# Tuning a minibinder against a lipocalin-like protein

The starting design was a 67-residue minibinder that laid two strands, their neighbouring loops and its second helix across the strands of its target, a lipocalin-like domain-containing protein from Cytophagales. Every structure and binding effect described here was computed, not measured.

Target: MSPHKLFWTALLIMLNVACSQSDDAVAPATEATLSADINGQSFTTGSAVSTYEKATKRLTVTGSTNTHQVGFTLVDFSGASAITLEDRLSNKSTGSYVDVKKNTMYTIQGGRTGTVTVTRFSGNVIEGTFSLKTYNSGDKTEVVVSNGQFKMPVENL

Starting binder: MNEENLKILAELKDEIIKGKVDVFVADPDNSPHVLVLPGDEFIYLPFKNKKEAKEFQKKIVKIRKLR

Predicted starting complex, target first:
């Protein structure tokens, strides 16, 4: 065991303790993030999940907090592309927003659409941009999700 | 898996096979859950941990492969 190695270890520990309130120890949420504006209000979360079902070519992306959930599903997905999000009942690519406190889901319907641009699908990472307009017929209100950005690991299923 | 979750899988089996059911796993603030979206409805399913939520998602994925 090298004495030089032990000295380096002790020095690093002492410096880290001296900087115990270092902002550089920010959680690595940068590996999974989703952000957007929801009806003009900024939304950002590190609680973002993507899954890919290779056999059926179905990709999902979700970003969530205890108050908001935004997600979309891409069908027949094989890589970087621009995809239109369509009506929830079309069995095509679509997206949704959930107001968790109201227990209310808003979907793409009534001639509304959205877009996803996937700029990376490689190395088990998905990255891109998105937007969608959603609606709930029960409360007759629209929720617009704009300026969406995402980057996260993909769990292959 | 509890009986309610098994009942949901059984009730939705045909729609899952047809590709009409979306499923999302989320865990904001250590609140792991699954959203199951059949048509224009949703079902919120809380789980003890993220692993169990993912296992439920995998059951839906397995059913979808029966297409």
């Amino acid at each position: 065991m090298s004495p030089h190695k032990l000295f380096w270890t002790a020095l690093l520990i002492m410096l880290n303790v001296a900087c115990s309130q270092s902002d550089d120890a920010v959680a690595p949420a940068t590996e999974a993030t989703l952000s957007a504006d929801i009806n003009g209000q900024s939304f950002t979360t590190g609680s973002a999940v993507s899954t890919y079902e290779k056999a059926t070519k179905r990709l999902t992306v979700t970003g969530s907090t205890n108050t908001h959930q935004v997600g979309f599903t891409l069908v027949d997905f094989s890589g970087a592309s621009a995809i239109t999000l369509e009506d929830r009942l079309s069995n095509k690519s679509t997206g949704s927003y959930v107001d968790v406190k109201k227990n209310t889901m808003y979907t793409i319907q009534g001639g509304r659409t959205g877009t996803v641009t996937v700029t990376r699908f490689s190395g088990n990472v998905i990255e891109g941009t998105f937007s969608l307009k959603t609606y709930n017929s029960g409360d007759k209100t629209e929720v617009v999700v704009s300026n969406g950005q995402f980057k996260m690991p993909v769990e292959n299923l | 898996m509890n009986e309610e979750n098994l009942k949901i899988l059984a009730e939705l089996k045909d729609e899952i096979i047809k590709g009409k059911v979306d499923v999302f796993v989320a865990d904001p603030d250590n609140s792991p859950h699954v959203l199951v979206l059949p048509g224009d409805e949703f079902i919120y399913l809380p789980f003890k941990n993220k692993k169990e939520a993912k296992e439920f998602q995998k059951k839906i994925v397995k059913i979808r492969k029966l297409r």

On the binder's first strand, F24 rested on target T60, T62, G71 and F72, and D22 formed salt bridges with target R58 and R88. The second strand met target Q69, R88 and M105, while the second helix ran along target T51, E53, E155 and L157.

## The first strand and nearby loops

The first candidate combined F24M, V25A, F42M and Q57R. F24 had covered its threonine-lined patch, V25 had grazed target V49 and T62, F42 had lain against target V98 and N103 through M105, and Q57 had hydrogen-bonded to target T51. Adding these mutations was predicted to make binding weaker. M24 moved toward target Q69 and V70, M42 covered less surface, and R57 traded the T51 bond for a salt bridge to target E155. Replacing flat rings with flexible chains may have hurt, though no mutation was isolated. The starting design remained the template, meaning the best design so far, on which each candidate was built.

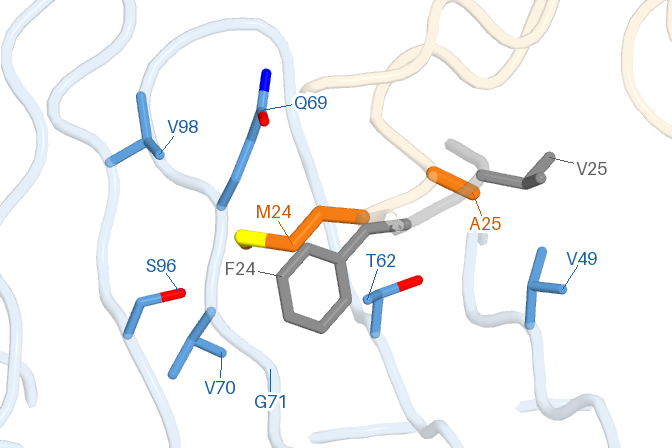
F24M and V25A near target V49, T62, Q69 and V70, with the old binder laid onto the new pose (old side chains gray, new ones orange, target residues blue). The close-ups each come from a single predicted structure, whose polar contacts are dashed; the text goes by what most predictions agree on, which may be fewer bonds.

Next came F24H, on that same patch, and K54H, at a lysine that had formed a salt bridge with target E155. Modelled engagement of the target intensified. H24 kept most of the ring's packing and hydrogen-bonded to target T62 and T73, while H54 still touched target E155 without the salt bridge. A polar ring plausibly suited the threonine hydroxyls. Both mutations entered the template.

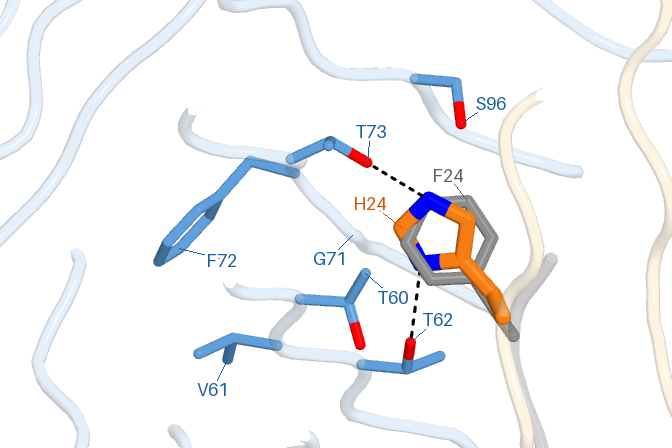
F24H among target T60, T62, G71, F72 and T73.

D40E lengthened a loop aspartate that had only brushed target R88 and M105. It made for an essentially unchanged binder in the prediction. E40 reached toward target L89, T107, Q109 and S137 but settled firmly on none, which probably explained the small effect. It was not kept.

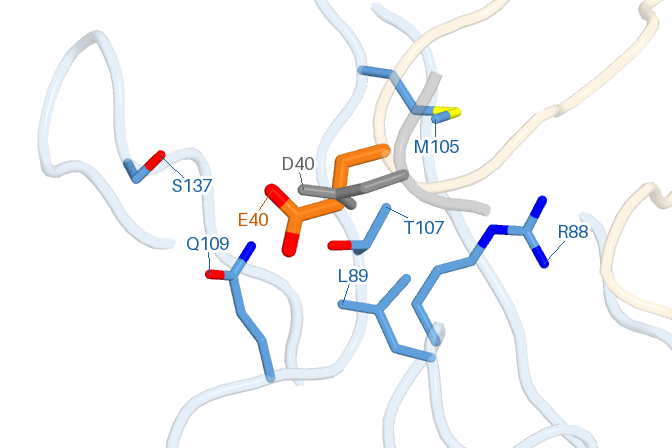
D40E near target R88, L89, M105 and T107.

Another candidate carried D27Q, D29L, Q57H and V61Y. D27 had skimmed target S47 and S64, D29 and Q57 had hydrogen-bonded to target N66 and T51 respectively, and binder V61 had leaned on target E53 and L157. The set was classed as strongly reducing predicted affinity. The binder could not be placed reliably, so there were no new contacts to interpret, and the template stood.

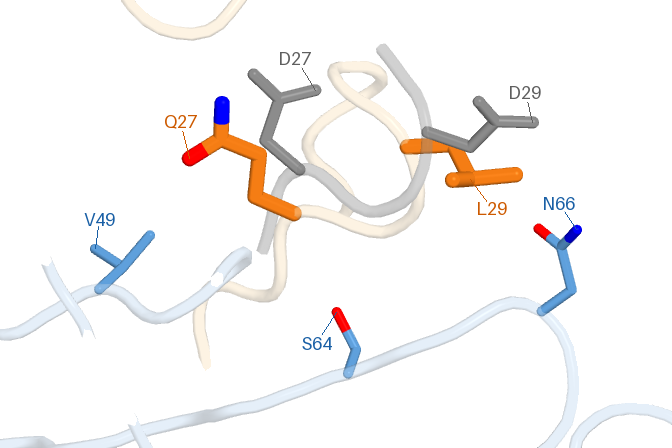
D29L and D27Q with target V49, S64 and N66.

H24F alone restored phenylalanine where histidine had bonded to target T62 and T73. The computed call was worse. F24 packed as it originally had, but without either hydrogen bond, suggesting that those bonds were useful in this background. H24 stayed.

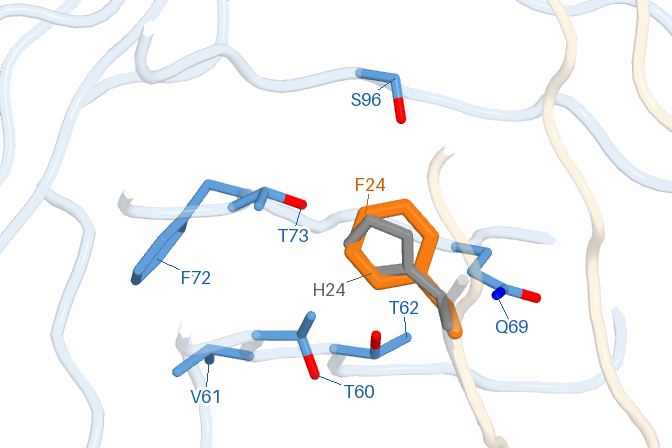
H24F beside target T60, T62, F72 and T73.

V25I enlarged a strand residue that sat against target V49. Adding it was expected to make binding tighter. I25 kept the same partner, and binder Q57 gained a hydrogen bond to target E53. Isoleucine retains the beta-branching that strands favor, and its extra carbon may have fitted the nonpolar contact more snugly. It was carried forward.

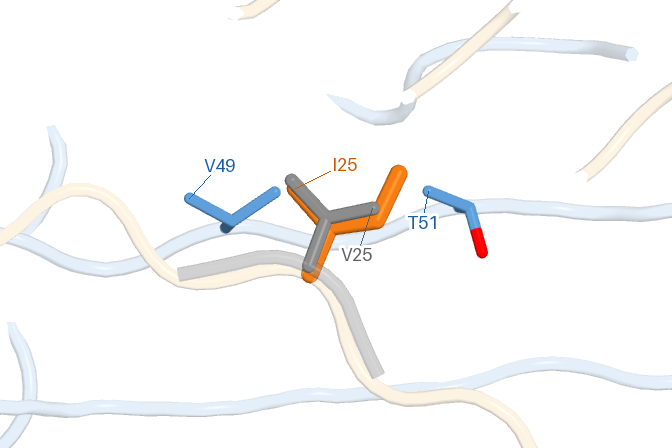
V25I next to target V49 and T51.

D27I and D40E were then paired. D27 had lightly touched target S47, V49 and S64, and in this template D40 had rested on target R88. Predicted engagement waned sharply. I27 met target V49 and made a backbone hydrogen bond to target S47, but E40 made only glancing contacts and binder P28 slipped off target S64. These modest changes did not explain so large a drop, and the pair was discarded.

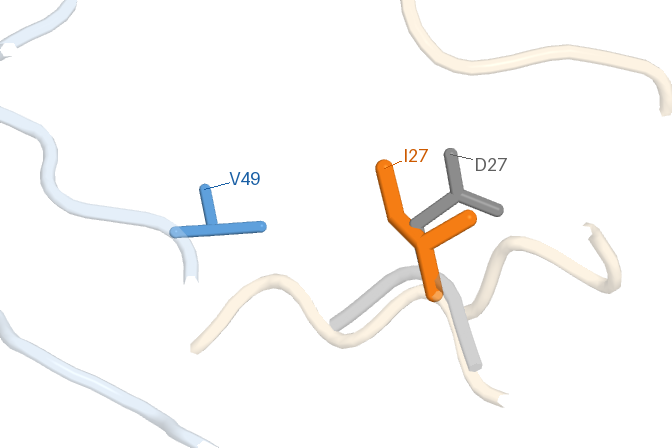
D27I beside target V49.

D27I was also tried alone, replacing the same lightly engaged aspartate. In the model it made for a far worse binder, with no dependable placement on the target. D40E was therefore not needed for a large loss. Aspartate may have supported the shape of the loop, as it often does in turns, and the template kept it.

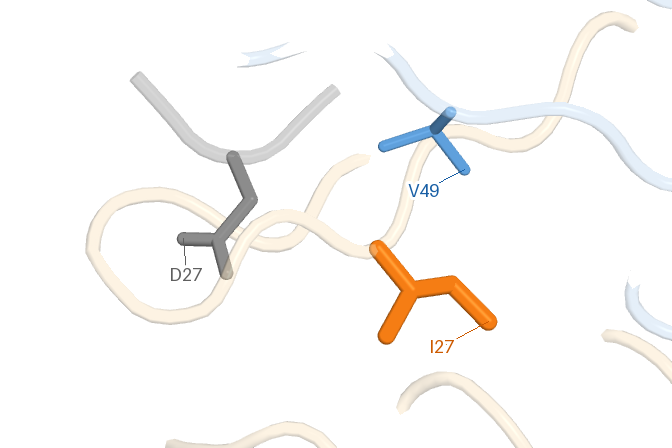
D27I and target V49, with the variant laid onto the earlier design's pose.

## Both strands and the flanking contacts

The following candidate combined H24F, L37I, D40E and H54I. H24 had bonded to target T62 and T73, while L37, D40 and H54 had lain against target M105, R88 and E155 respectively. The prediction classed the combination as affinity-enhancing. I37 added packing and a backbone hydrogen bond to target R88, E40 settled on target L89, I54 stayed on target E155, and F24 resumed its original contacts. Target R88 also gained a backbone hydrogen bond with binder K20 and a salt bridge with binder D22.

All four mutations entered the template. Since H24F alone had scored worse and D40E alone about the same, the isoleucines or the combination probably supplied the gain, perhaps through a firmer hold on target R88.

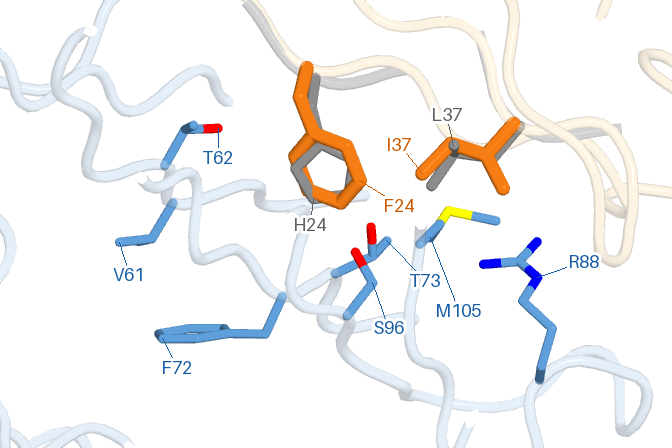
H24F and L37I with target T62, F72, T73, R88 and M105.

K20R, I25V, D27N and K50V came next. K20 had engaged target R88 and N91, I25 and K50 had both touched target V49, and D27 had grazed target S47 and S64. The predicted verdict was worse. V25 still reached target V49 and N27 made a backbone bond to target S47, but R20 held its partners only loosely and V50 had no lasting contact. Thinner packing at both sites was a plausible cause, and the template was unchanged.

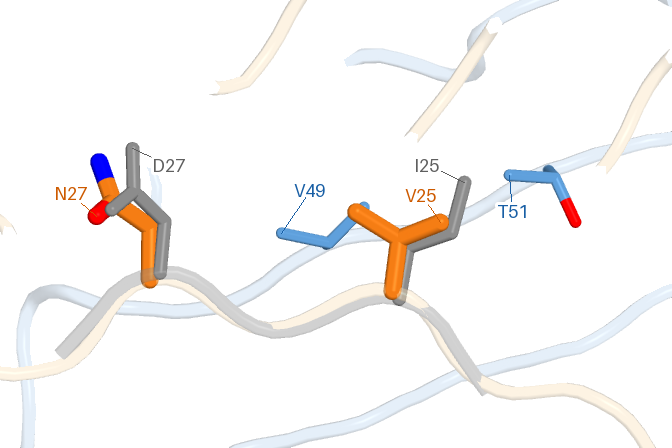
I25V and D27N near target V49 and T51.

## The second helix and the loops

One candidate joined I37M to Q57K, V61L and R64H. I37 had held target R88 and M105, Q57 had bonded to target T51 and E53, and binder V61 and R64 had both met target E53, the arginine through a salt bridge. Adding these was predicted to make binding much weaker. The binder shifted: M37 lost target R88 and H64 had no stable partner, although K57 bonded to target T51 and T60 and L61 stayed on target E53. Losing the polar links to that glutamate may have mattered. None was kept.

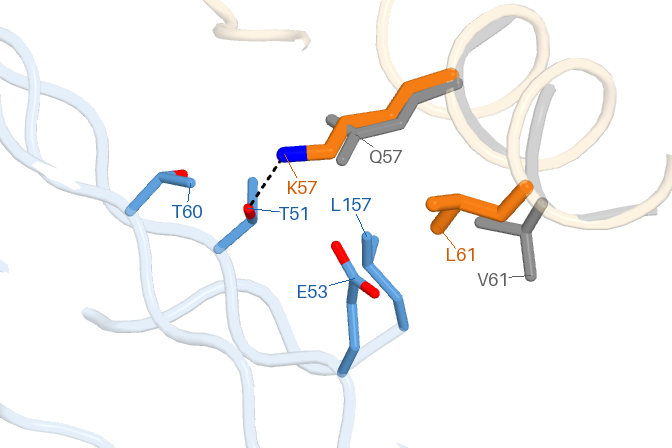
Q57K and V61L with target T51, E53, T60 and L157, the old binder laid onto the new pose.

K20L, D27I, P28Q and F42M all fell in loops. K20 had contacted target R88 and N91, D27 had skimmed target S47 and S64, P28 had sat on target S64 and T65, and F42 had covered target N103 and M105. Computed engagement waned. I27 found target V49, Q28 bonded to target Q69 and M42 added target V98, but L20 lacked the bond to target R88, and binder D29 lost its bond to target N66. The gains apparently did not repay the losses, so the template stood.

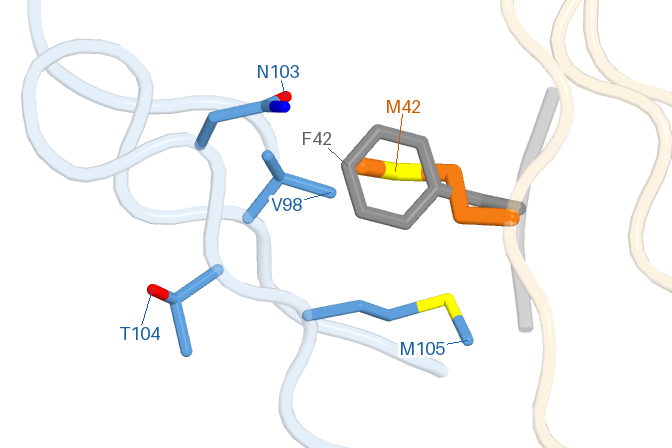
F42M against target V98, N103, T104 and M105.

D27I was then grouped with E40F, F42I and K50E. Besides the loosely engaged D27, this replaced the residues lying on target L89 (E40), N103 and M105 (F42), and V49 (K50). The group made for a far worse predicted binder. F40 spread over target R88, L89 and T107, I42 touched target V98 and M105, and I27 met target V49, which E50 now scarcely reached. Hydrogen bonds from binder K20 to target R88 and binder H33 to target Q69 disappeared, hinting that nonpolar contact came at the expense of polar anchors. The set was dropped.

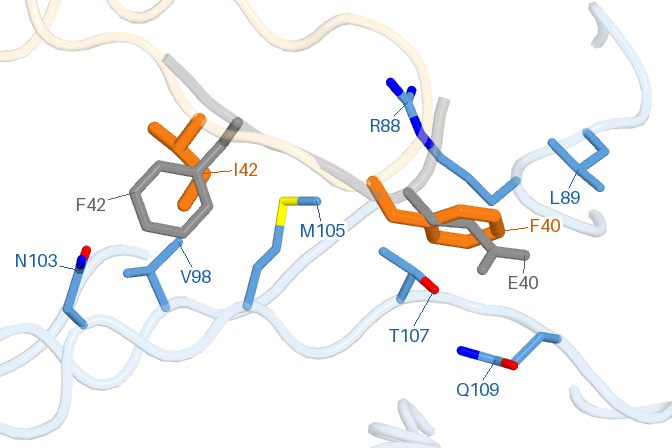
E40F and F42I among target R88, L89, V98, M105 and T107.

L6K and I54K changed a first-helix leucine with no lasting target contact and the isoleucine resting on target E155. The pair was classed as affinity-reducing in the model. K54 formed a salt bridge with target E155 and touched target L157, but binder Q57 lost its bond to target E53, and binder R64 packed less. Either the second helix sat less well or K6 disturbed the binder's own fold, and the pairing could not test these guesses. Neither mutation was retained.

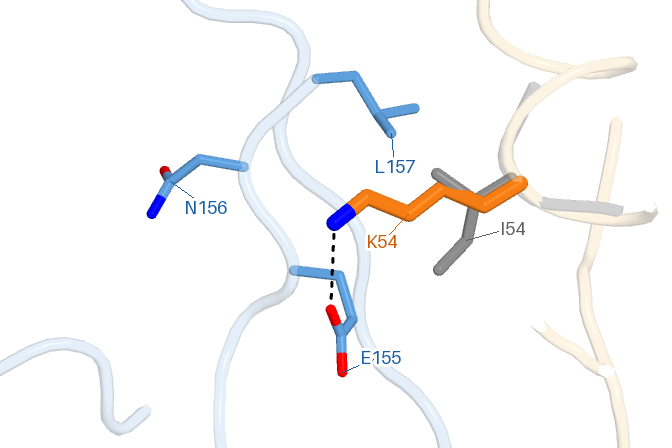
I54K beside target E155, N156 and L157.

I25W, D29Q, F42Y and V61K followed. I25 had touched target V49, D29 had bonded to target N66, F42 had lain on target N103 and M105, and binder V61 had met target E53. The computed call was far worse. W25, Y42 and K61 made new hydrogen bonds to target T62, N103 and L157 respectively, the first through backbone. However, the binder moved, Q29 lost contact, and binder K20 and D22 lost their links to target R88. The bulky tryptophan may have forced the move, though it was not tested alone. The template stayed.

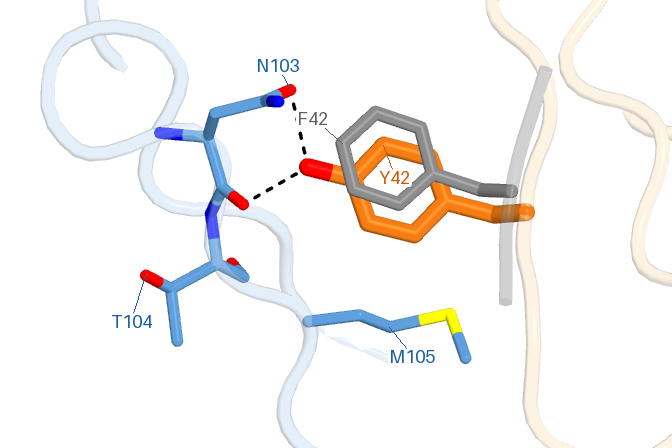
F42Y with target N103, T104 and M105, the old binder laid onto the new pose.

Q57L alone replaced the amide that had bonded to target T51 and E53 while packing against target T51 and L157. Adding it was expected to make binding much weaker. L57 kept only target L157, and the distant binder K20 lost target R88 and N91. Leucine is similar in size, but its side chain cannot hydrogen-bond, so the glutamine's bonds probably helped position the whole binder. Q57 was retained.

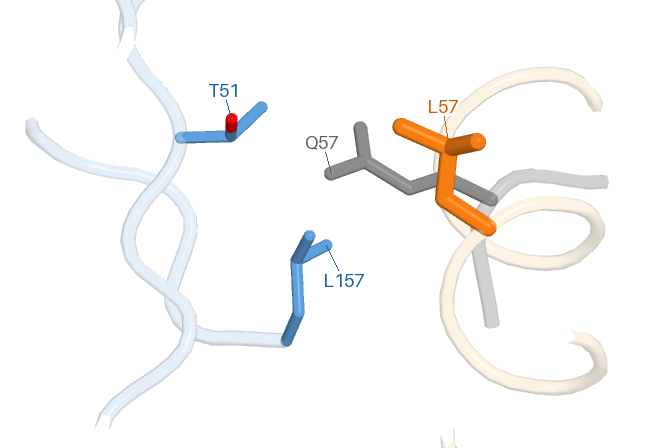
Q57L near target T51 and L157, the old binder laid onto the new pose.

D27I was retested alone on this template, where D27 had brushed target S47 and S64. Predicted engagement waned, though less steeply than in the earlier single test. I27 gained target V49 and a backbone bond to target S47, while its neighbour P28 lost target S64. That again fitted a role for aspartate in shaping the loop, and D27 stayed.

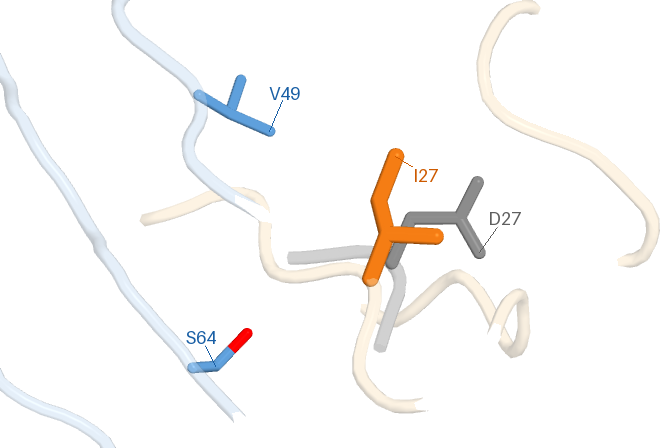
D27I with target V49 and S64.

Another candidate combined D27I, D29G, P38Y and I54K. D27 had grazed target S47 and S64, D29 had bonded to target N66, P38 had lacked a consistent partner, and I54 had rested on target E155. Together they made for a much poorer binder in the prediction. I27 met target V49, G29 bonded through its backbone to target N66, Y38 hardly reached target R88, and K54 paired with target E155. Binder P28, H33 and Q57 lost links to target T65, Q69 and E53 respectively. Adding a glycine and removing a proline may have loosened the loops, compounding the cost of D27I. None was adopted.

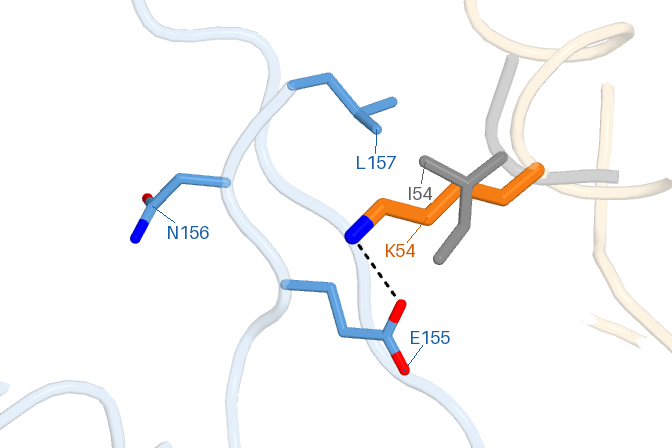
I54K near target E155, N156 and L157.

## The whole interface

The best design overall carried V25I, L37I, D40E and K54I relative to the start. It was predicted to bind far better than the starting design, with a confidently modelled interface.

Final binder: MNEENLKILAELKDEIIKGKVDVFIADPDNSPHVLVIPGEEFIYLPFKNKKEAIEFQKKIVKIRKLR

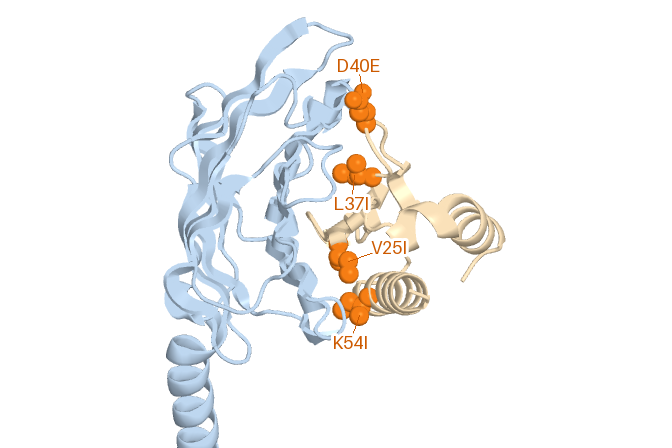
The final complex, with the target pale blue, the binder pale orange and side chains that differ from the start as orange spheres.

On the binder's strands, the predictions favored a ring at position 24 over target T60, T62, G71 and F72. Histidine won the only direct comparison, although the best design had phenylalanine. They favored isoleucine at 25 against target V49, and the best design surrounded target R88 with K20, D22, I37 and G39, with E40 on target L89 and F42 on target N103 and M105.

On the second helix, the clearest preference was for glutamine at 57, hydrogen-bonding to target T51 and E53. Binder I54 on target E155, and binder V61 and R64 on target E53, completed that edge, but none was varied alone.

The predictions disfavored isoleucine at 27 and leucine at 57 even as single mutations, and every candidate that altered binder D27, P28, D29 or F42 fared worse. They generally favored preserving those loop residues and the polar links to target R88, T51 and E53 over adding bulk or a new salt bridge elsewhere.